Side-chain replacements in a nanobody directed at ferrous iron transport protein A

The target is ferrous iron transport protein A from Actinomycetes. Its binding site is a patch of strands bearing aliphatic side chains and histidines, bordered by the end of a helix and by polar and acidic loops.

Target sequence: MATPAEFLKATTSGTRVVVRHLIEDGRATDSLGYFHLADETHCVVATQRGLETIELAKVIAAKEIPPPPAPRPRAGSAPGSPE

Starting binder, a 126-residue nanobody: EVQLVESGGGLVQAGGSLRLFCAASGFTISSYLMAWLRQAPGKRREWVADISSNGNTNYADSVKDRFTISRDNAKNTVSLQMNSLKPEDTAIYFCARIDLSLIRNPGDLLEGAAYWGQGTQVTVSS

In silico complex, binder last:
Amino acid sequence: MATPAEFLKATTSGTRVVVRHLIEDGRATDSLGYFHLADETHCVVATQRGLETIELAKVIAAKEIPPPPAPRPRAGSAPGSPE
Amino acid sequence: EVQLVESGGGLVQAGGSLRLFCAASGFTISSYLMAWLRQAPGKRREWVADISSNGNTNYADSVKDRFTISRDNAKNTVSLQMNSLKPEDTAIYFCARIDLSLIRNPGDLLEGAAYWGQGTQVTVSS
Repeated sequence: MATPAEFLKATTSGTRVVVRHLIEDGRATDSLGYFHLADETHCVVATQRGLETIELAKVIAAKEIPPPPAPRPRAGSAPGSPE
Repeated sequence: EVQLVESGGGLVQAGGSLRLFCAASGFTISSYLMAWLRQAPGKRREWVADISSNGNTNYADSVKDRFTISRDNAKNTVSLQMNSLKPEDTAIYFCARIDLSLIRNPGDLLEGAAYWGQGTQVTVSS
């Protein structure tokens, strides 16, 4: 069974991931984006806000997630409905 | 003492190919993230390609599908195969050992370039 750090270090660049990690105020936060690269102590995830460098020792969970759905064509498409 | 020595540069016509080599000494590359950087005259240094200890690779968009980074842990070398060269690829190319813990500004991967060599010149004529 791979630890979250081992998973991230083996992850192929461009894989969409979510990384749950501890931050300075003691809370956990999720970094969602595309895995970029890692060394033995840190990884980099490309999020919508930019590149994020994450200390692997602070990672508590990580997994691959599916890419977002492709945008639908505008013609004949209904906007998303609240449900 | 950590040293990185680049070689294989030269003058080539547009559309041509070159293969760069990086010989590492003073450490073994097997556990390190390694990268090729480049700097054109009057321009800032830019990240070209990187390869993790597990063999995973990344490329700058401008070189993707034309350049291939590889590592040979037994020879302690990193290579950059450059195909379909363009005049805008003209630069000094540097091999670097990366330490991501040195990055303070998350968007600035170049802060992680802890060691690099003197570089090798690549000149692509039109």

Numbering runs sequentially along each chain and follows no antibody scheme. Every structure and binding outcome described here comes from computation rather than experiment.

In the starting model, binder Leu100 in CDR3 lies against target Leu37, Ala38, Asp39, His42 and Val44. Binder Leu33 rests on target Leu37 and Asp39, and binder Leu109 on target Val44 and Leu51, while CDR2 hydrogen-bonds to target Lys9, Thr11, Ser13 and His36. Each variant is made from, and compared with, the best design so far, called the baseline.

1. There is reason to expect that histidine in place of binder Ser101 makes binding weaker. The serine, in CDR3, only grazes target His42. The variant has no reliably modelled pose, and so slight an original contact does not explain the loss.

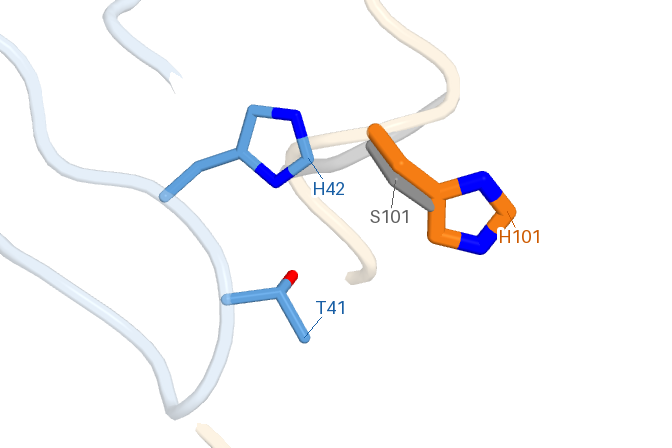
Histidine (orange) in place of binder Ser101 (gray), with target Thr41 and His42 in blue. Throughout, dashed lines are the polar contacts of just the one model drawn; the text counts only contacts that most of the models share.

2. With tryptophan in place of Leu33 and histidine in place of Thr57, the binder is expected to bind far less tightly. Leu33 in CDR1 sits against target Leu37 and Asp39, and the Thr57 backbone in CDR2 bonds to target Ser13. The variant cannot be placed with confidence. The bulky indole may crowd the interface, but either replacement could be responsible.

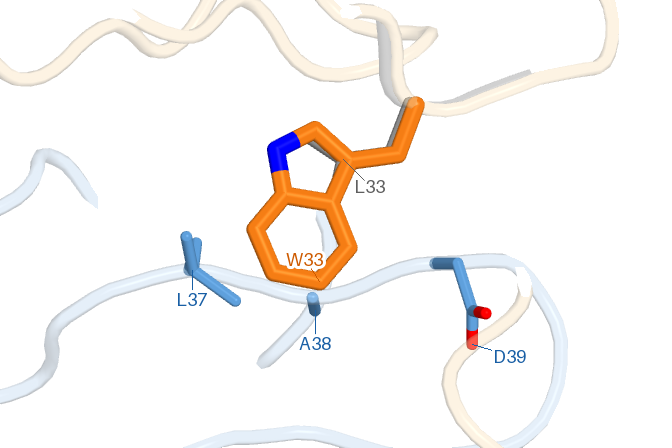
Tryptophan in place of binder Leu33, overlaid on the baseline pose near target Leu37, Ala38 and Asp39.

3. The variant with arginine in place of binder Ser31 and histidine in place of Asn54 gains predicted binding strength over the baseline. Position 54 trades a hydrogen bond to the backbone of target Lys9 for packing against Lys9 and Ala10, while position 31 still only brushes target Glu40. Binder Thr57 loses its bond to target Ser13. The ring may cover the helix end better, although the replacements are not tested separately. Both are carried forward.

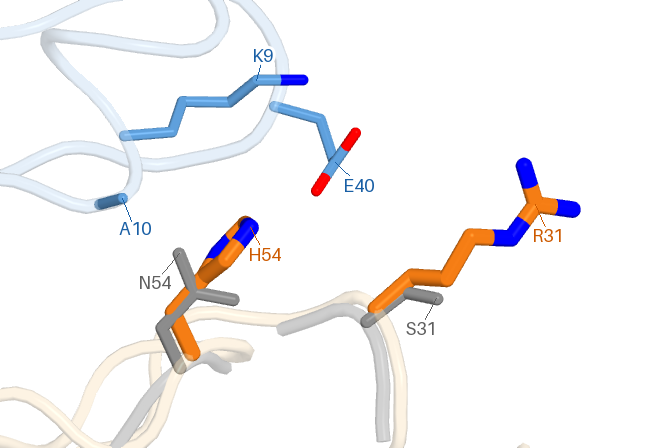
Histidine in place of binder Asn54 and arginine in place of Ser31, with target Lys9, Ala10 and Glu40.

4. Checked in silico, asparagine in place of binder His54 with leucine in place of Ile98 looks like a downgrade. Asn54 returns from packing to bonding with the backbone of target Lys9, and position 98 loses its faint contact with target Asp39. Binder Leu33 and Asp50 gain contacts, but Leu100 loses its backbone bond to target Asp39 and binder Leu109 leaves target Val44, suggesting a less well seated CDR3.

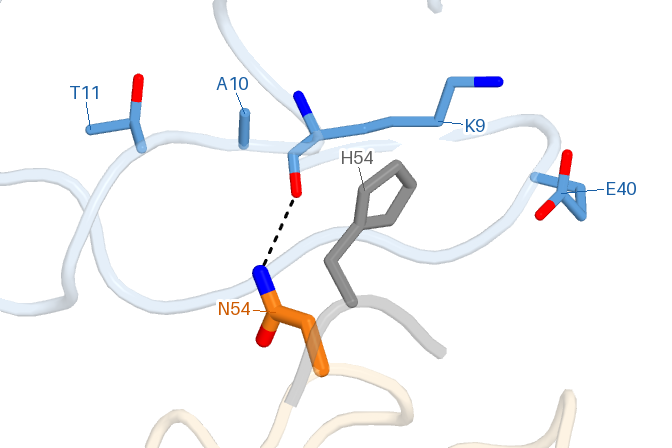
Asparagine in place of binder His54, with target Lys9, Ala10, Thr11 and Glu40.

5. There is reason to expect that asparagine in place of binder His54, with valine in place of Ile103, makes binding much weaker. In the baseline, His54 covers target Lys9 and Ala10, and binder Ile103 just reaches target Thr53. No dependable pose emerges. Both variants restoring Asn54 fare worse, which hints that the histidine matters, though each carries a second change.

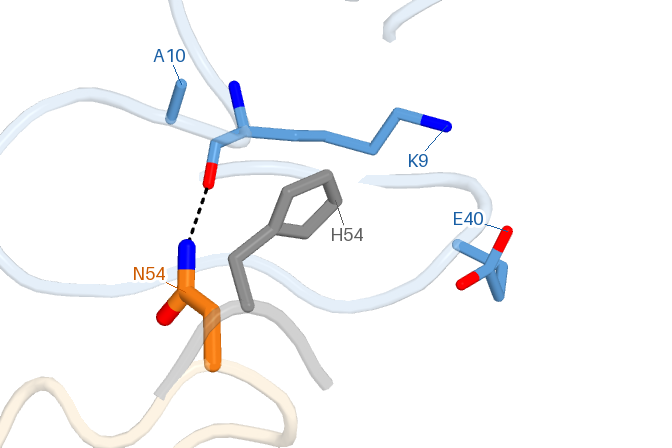
Asparagine in place of binder His54, beside target Lys9, Ala10 and Glu40.

6. With histidine in place of Ser101 and glutamine in place of Gly107, the binder is expected to bind more tightly. Where glycine makes no lasting contact, Gln107 in CDR3 lies against target Gly50 and Leu51 and hydrogen-bonds to the Leu51 backbone. Binder His101 merely skims the surface, and binder Leu33 and Asp99 ease away from target Asp39. Since His101 alone is unfavorable in variant 1, glutamine is the likelier source of the gain. Both enter the baseline.

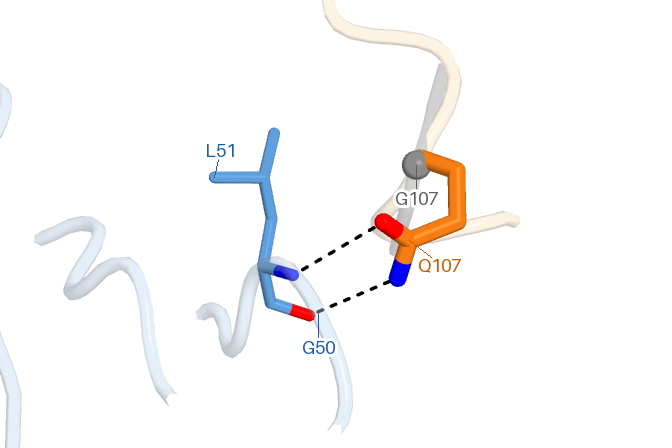
Glutamine in place of binder Gly107, with target Gly50 and Leu51.

7. The variant with threonine in place of binder Asn58 loses much predicted binding strength against the baseline. Asn58 in CDR2 hydrogen-bonds to target Ser13 and to both the side chain and backbone of target His36, against which it also packs. Threonine keeps the Ser13 and backbone bonds but loses the other His36 contacts, probably for lack of reach. New contacts from binder Leu33 and Ser53 do not compensate.

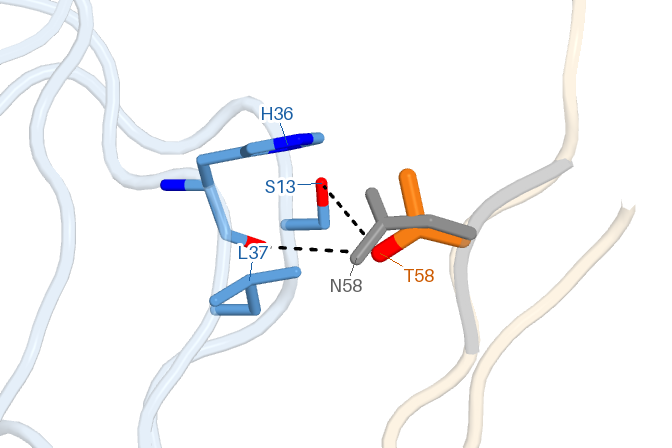
Threonine in place of binder Asn58, with target Ser13, His36 and Leu37.

8. By computation, aspartate in place of binder His54 with tyrosine in place of Leu100 looks like a severe downgrade. In the current baseline, His54 both packs against the helix end and bonds to the backbone of target Lys9, while binder Leu100 occupies the middle of the site. The variant's pose is uncertain. Tyrosine may be too large, or aspartate ill suited to the helix end.

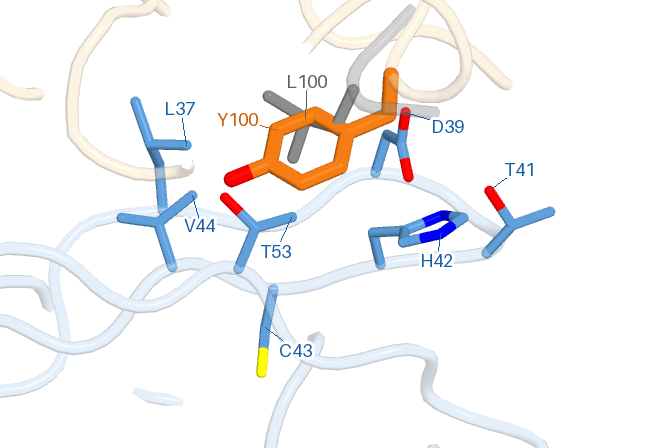
Tyrosine in place of binder Leu100, overlaid on the baseline pose near target Leu37, Asp39, His42 and Val44.

9. There is reason to expect that isoleucine in place of binder Asp50, with phenylalanine in place of Gln107, makes binding much weaker. Ile50 adds packing against target Leu37. Binder Phe107, however, moves from target Gly50 and Leu51 to Arg49 and Glu52, and its ring cannot reproduce glutamine's hydrogen bond. Binder Leu109 also leaves target Val44. These CDR3 losses plausibly dominate, though Ile50 may contribute.

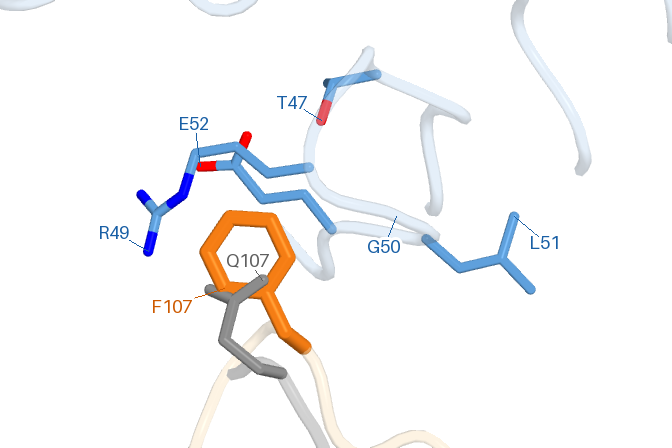
Phenylalanine in place of binder Gln107, with the earlier binder overlaid on the new pose near target Arg49, Gly50, Leu51 and Glu52.

10. With serine in place of Thr57, the binder is expected to bind far less tightly. Either residue makes only glancing contact with target Ser13, so the contacts do not explain the result. Threonine's branched side chain might help maintain the shape of CDR2.

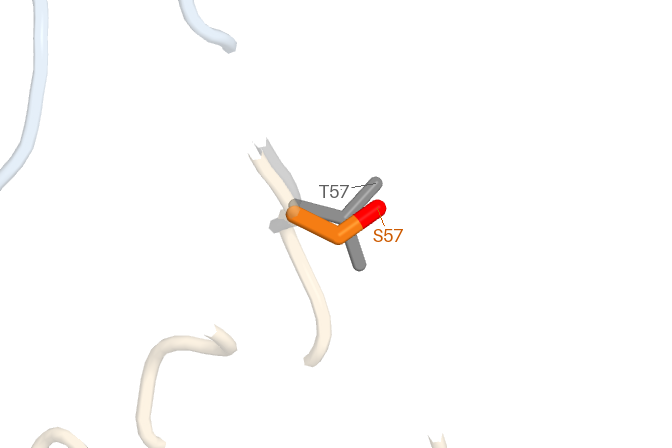
Serine in place of binder Thr57, with no target residue near enough to be drawn.

11. The variant with glutamate in place of binder His54 and tyrosine in place of Ile98 falls far below the baseline in predicted binding strength. The histidine engages target Lys9 and Ala10, and the isoleucine scarcely meets target Asp39. No trustworthy pose is found. A carboxylate may be unwelcome near the carbonyls of a helix end, or tyrosine may distort CDR3.

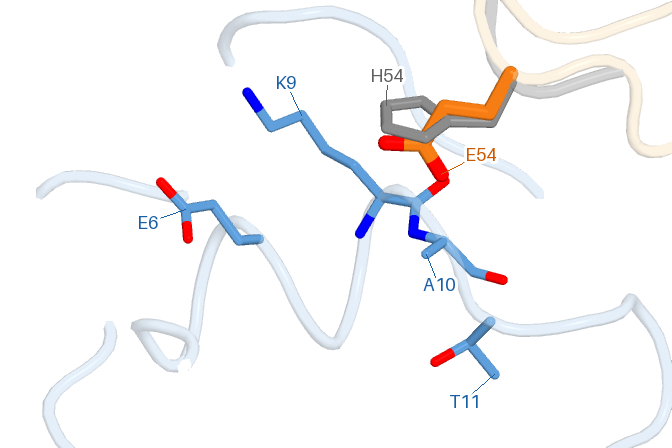
Glutamate in place of binder His54, overlaid on the baseline pose near target Glu6, Lys9, Ala10 and Thr11.

12. Checked in silico, threonine in place of binder Asn58 with lysine in place of Asp99 looks like a major downgrade. Asp99 lies at the fringe of target Asp39, where a positive charge might seem attractive, yet the variant cannot be positioned reliably. Thr58 alone loses contacts with target His36 and is very costly in variant 7, so the lysine's effect remains unknown.

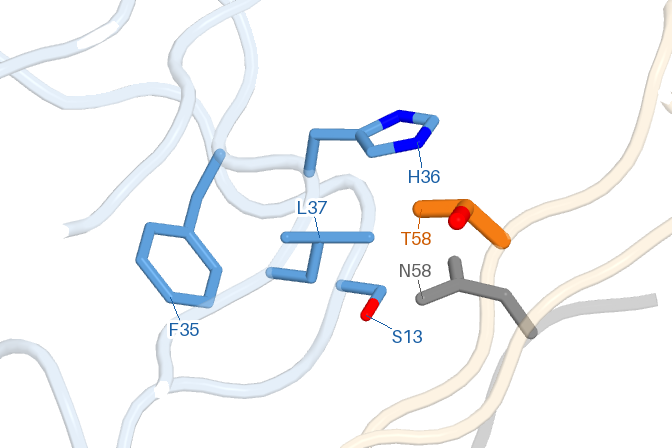
Threonine in place of binder Asn58, with target Ser13, Phe35, His36 and Leu37.

13. There is reason to expect that phenylalanine in place of binder Asn56, with isoleucine in place of Gln107, makes binding far weaker. The original amides hydrogen-bond to the target backbone at Thr11 and Leu51, respectively. Neither new side chain can do so, which may account for the loss, although there is no firm pose to confirm it.

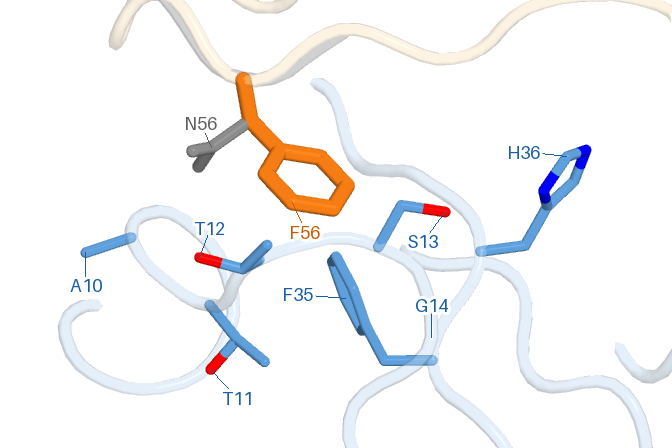
Phenylalanine in place of binder Asn56, overlaid on the baseline pose near target Thr11, Thr12, Ser13 and His36.

14. With aspartate in place of His54 and histidine in place of Ile103, the binder is expected to bind much less tightly. The changes remove the ring lying on target Lys9 and Ala10 and alter a marginal contact with target Thr53, leaving the pose unresolved. An acid at position 54 again accompanies a large loss, though never on its own.

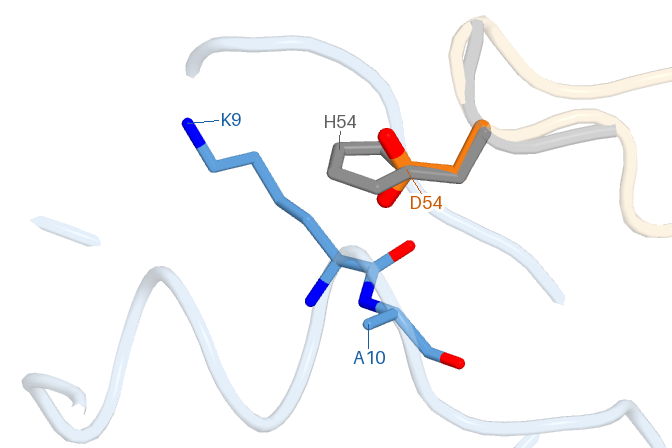
Aspartate in place of binder His54, overlaid on the baseline pose near target Lys9 and Ala10.

15. The variant with alanine in place of binder Asp99 gains predicted binding strength over the baseline. Both residues touch target Asp39 only lightly, but alanine removes a negative charge near an acidic loop, and binder Leu33 regains its packing against Asp39. Relief of repulsion is a reasonable explanation. Ala99 is carried forward.

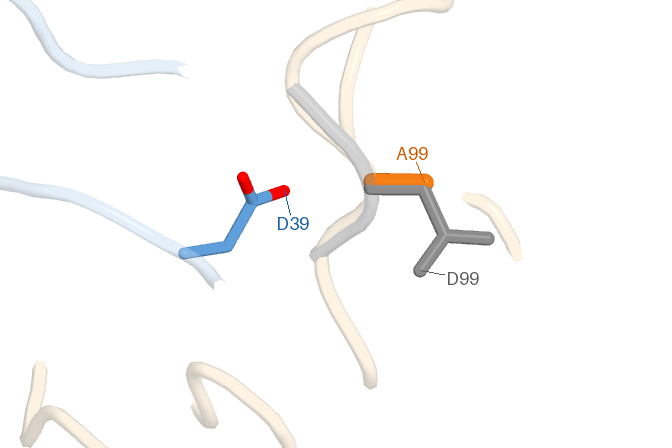
Alanine in place of binder Asp99, with target Asp39.

16. In the calculations, serine in place of binder His101 looks like neither an upgrade nor a downgrade. Histidine grazes target His42, and serine makes similarly faint contact with target Asp39, Thr41 and His42. This supports Gln107 as the source of the gain in variant 6. The baseline keeps His101.

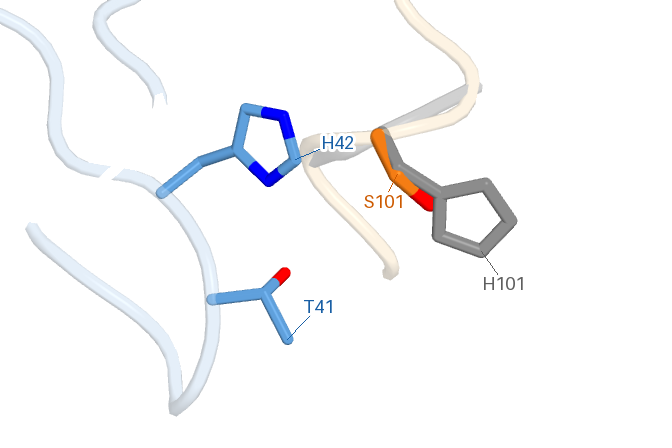
Serine in place of binder His101, with target Thr41 and His42.

17. There is reason to expect that tyrosine in place of binder His54, with threonine in place of Leu100, makes binding much weaker. The variant yields no convincing pose. Threonine is probably too small and polar to span target Leu37, His42 and Val44 as leucine does, but tyrosine may also fit poorly against target Lys9 and Ala10.

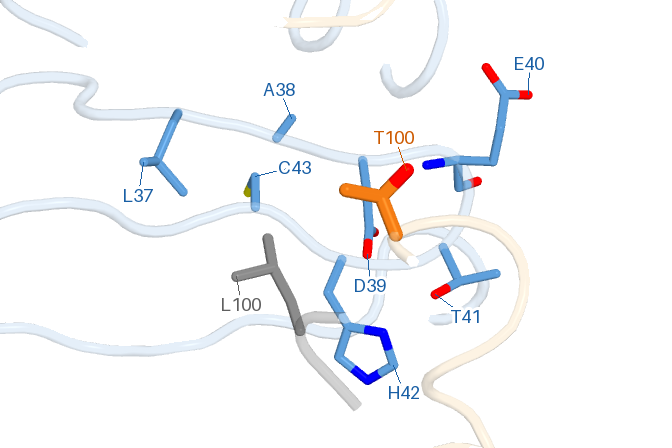
Threonine in place of binder Leu100, overlaid on the baseline pose near target Leu37, Ala38, Asp39 and His42.

18. With threonine in place of Arg31 and glycine in place of Gln107, the binder is expected to bind far less tightly. In this baseline, Arg31 in CDR1 forms a salt bridge with target Glu40, whereas threonine retains only packing. Glycine gives up the backbone bond to target Leu51 and hardly reaches that residue. Either loss, or both, may explain the decline.

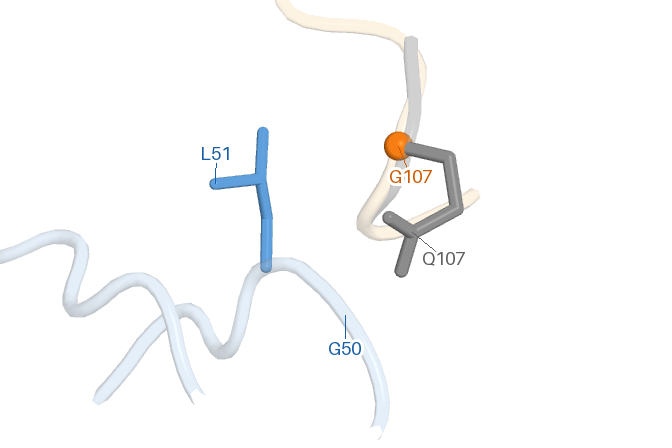
Glycine in place of binder Gln107, with target Gly50 and Leu51.

The best design overall is variant 15, which differs from the start by Arg31, His54, Ala99, His101 and Gln107. It is predicted to bind far better than the starting nanobody, and its interface is modelled with confidence.

Final sequence: EVQLVESGGGLVQAGGSLRLFCAASGFTISRYLMAWLRQAPGKRREWVADISSHGNTNYADSVKDRFTISRDNAKNTVSLQMNSLKPEDTAIYFCARIALHLIRNPQDLLEGAAYWGQGTQVTVSS

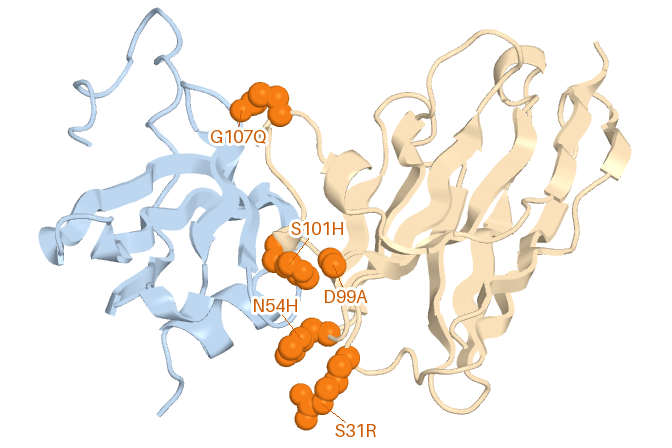
The whole final complex, with the target pale blue, the binder pale orange and the side chains that differ from the start as orange spheres.

The predictions favor a binder with an aliphatic center and a polar rim. Leucines at binder positions 33, 100 and 109 cover the strand surface around target Leu37, Val44 and Leu51. Around them, amides supply hydrogen bonds: binder Asn56 to the backbone of target Thr11, binder Asn58 to target Ser13 and His36, and binder Gln107 to the backbone of target Leu51. Histidine at position 54 appears to suit the helix end. Facing the target's acidic Asp39 and Glu40, the favored design has a small neutral residue at position 99 and arginine at 31. Position 101 accepts serine or histidine in the final design.

The predictions most directly disfavor threonine at binder position 58, serine at 57 and aspartate at 99. Less certainly, because the evidence comes from paired replacements, they also disfavor acids at 54, large aromatics at 33 or 100, a small polar residue at 100, and loss of the amides at 56 and 107.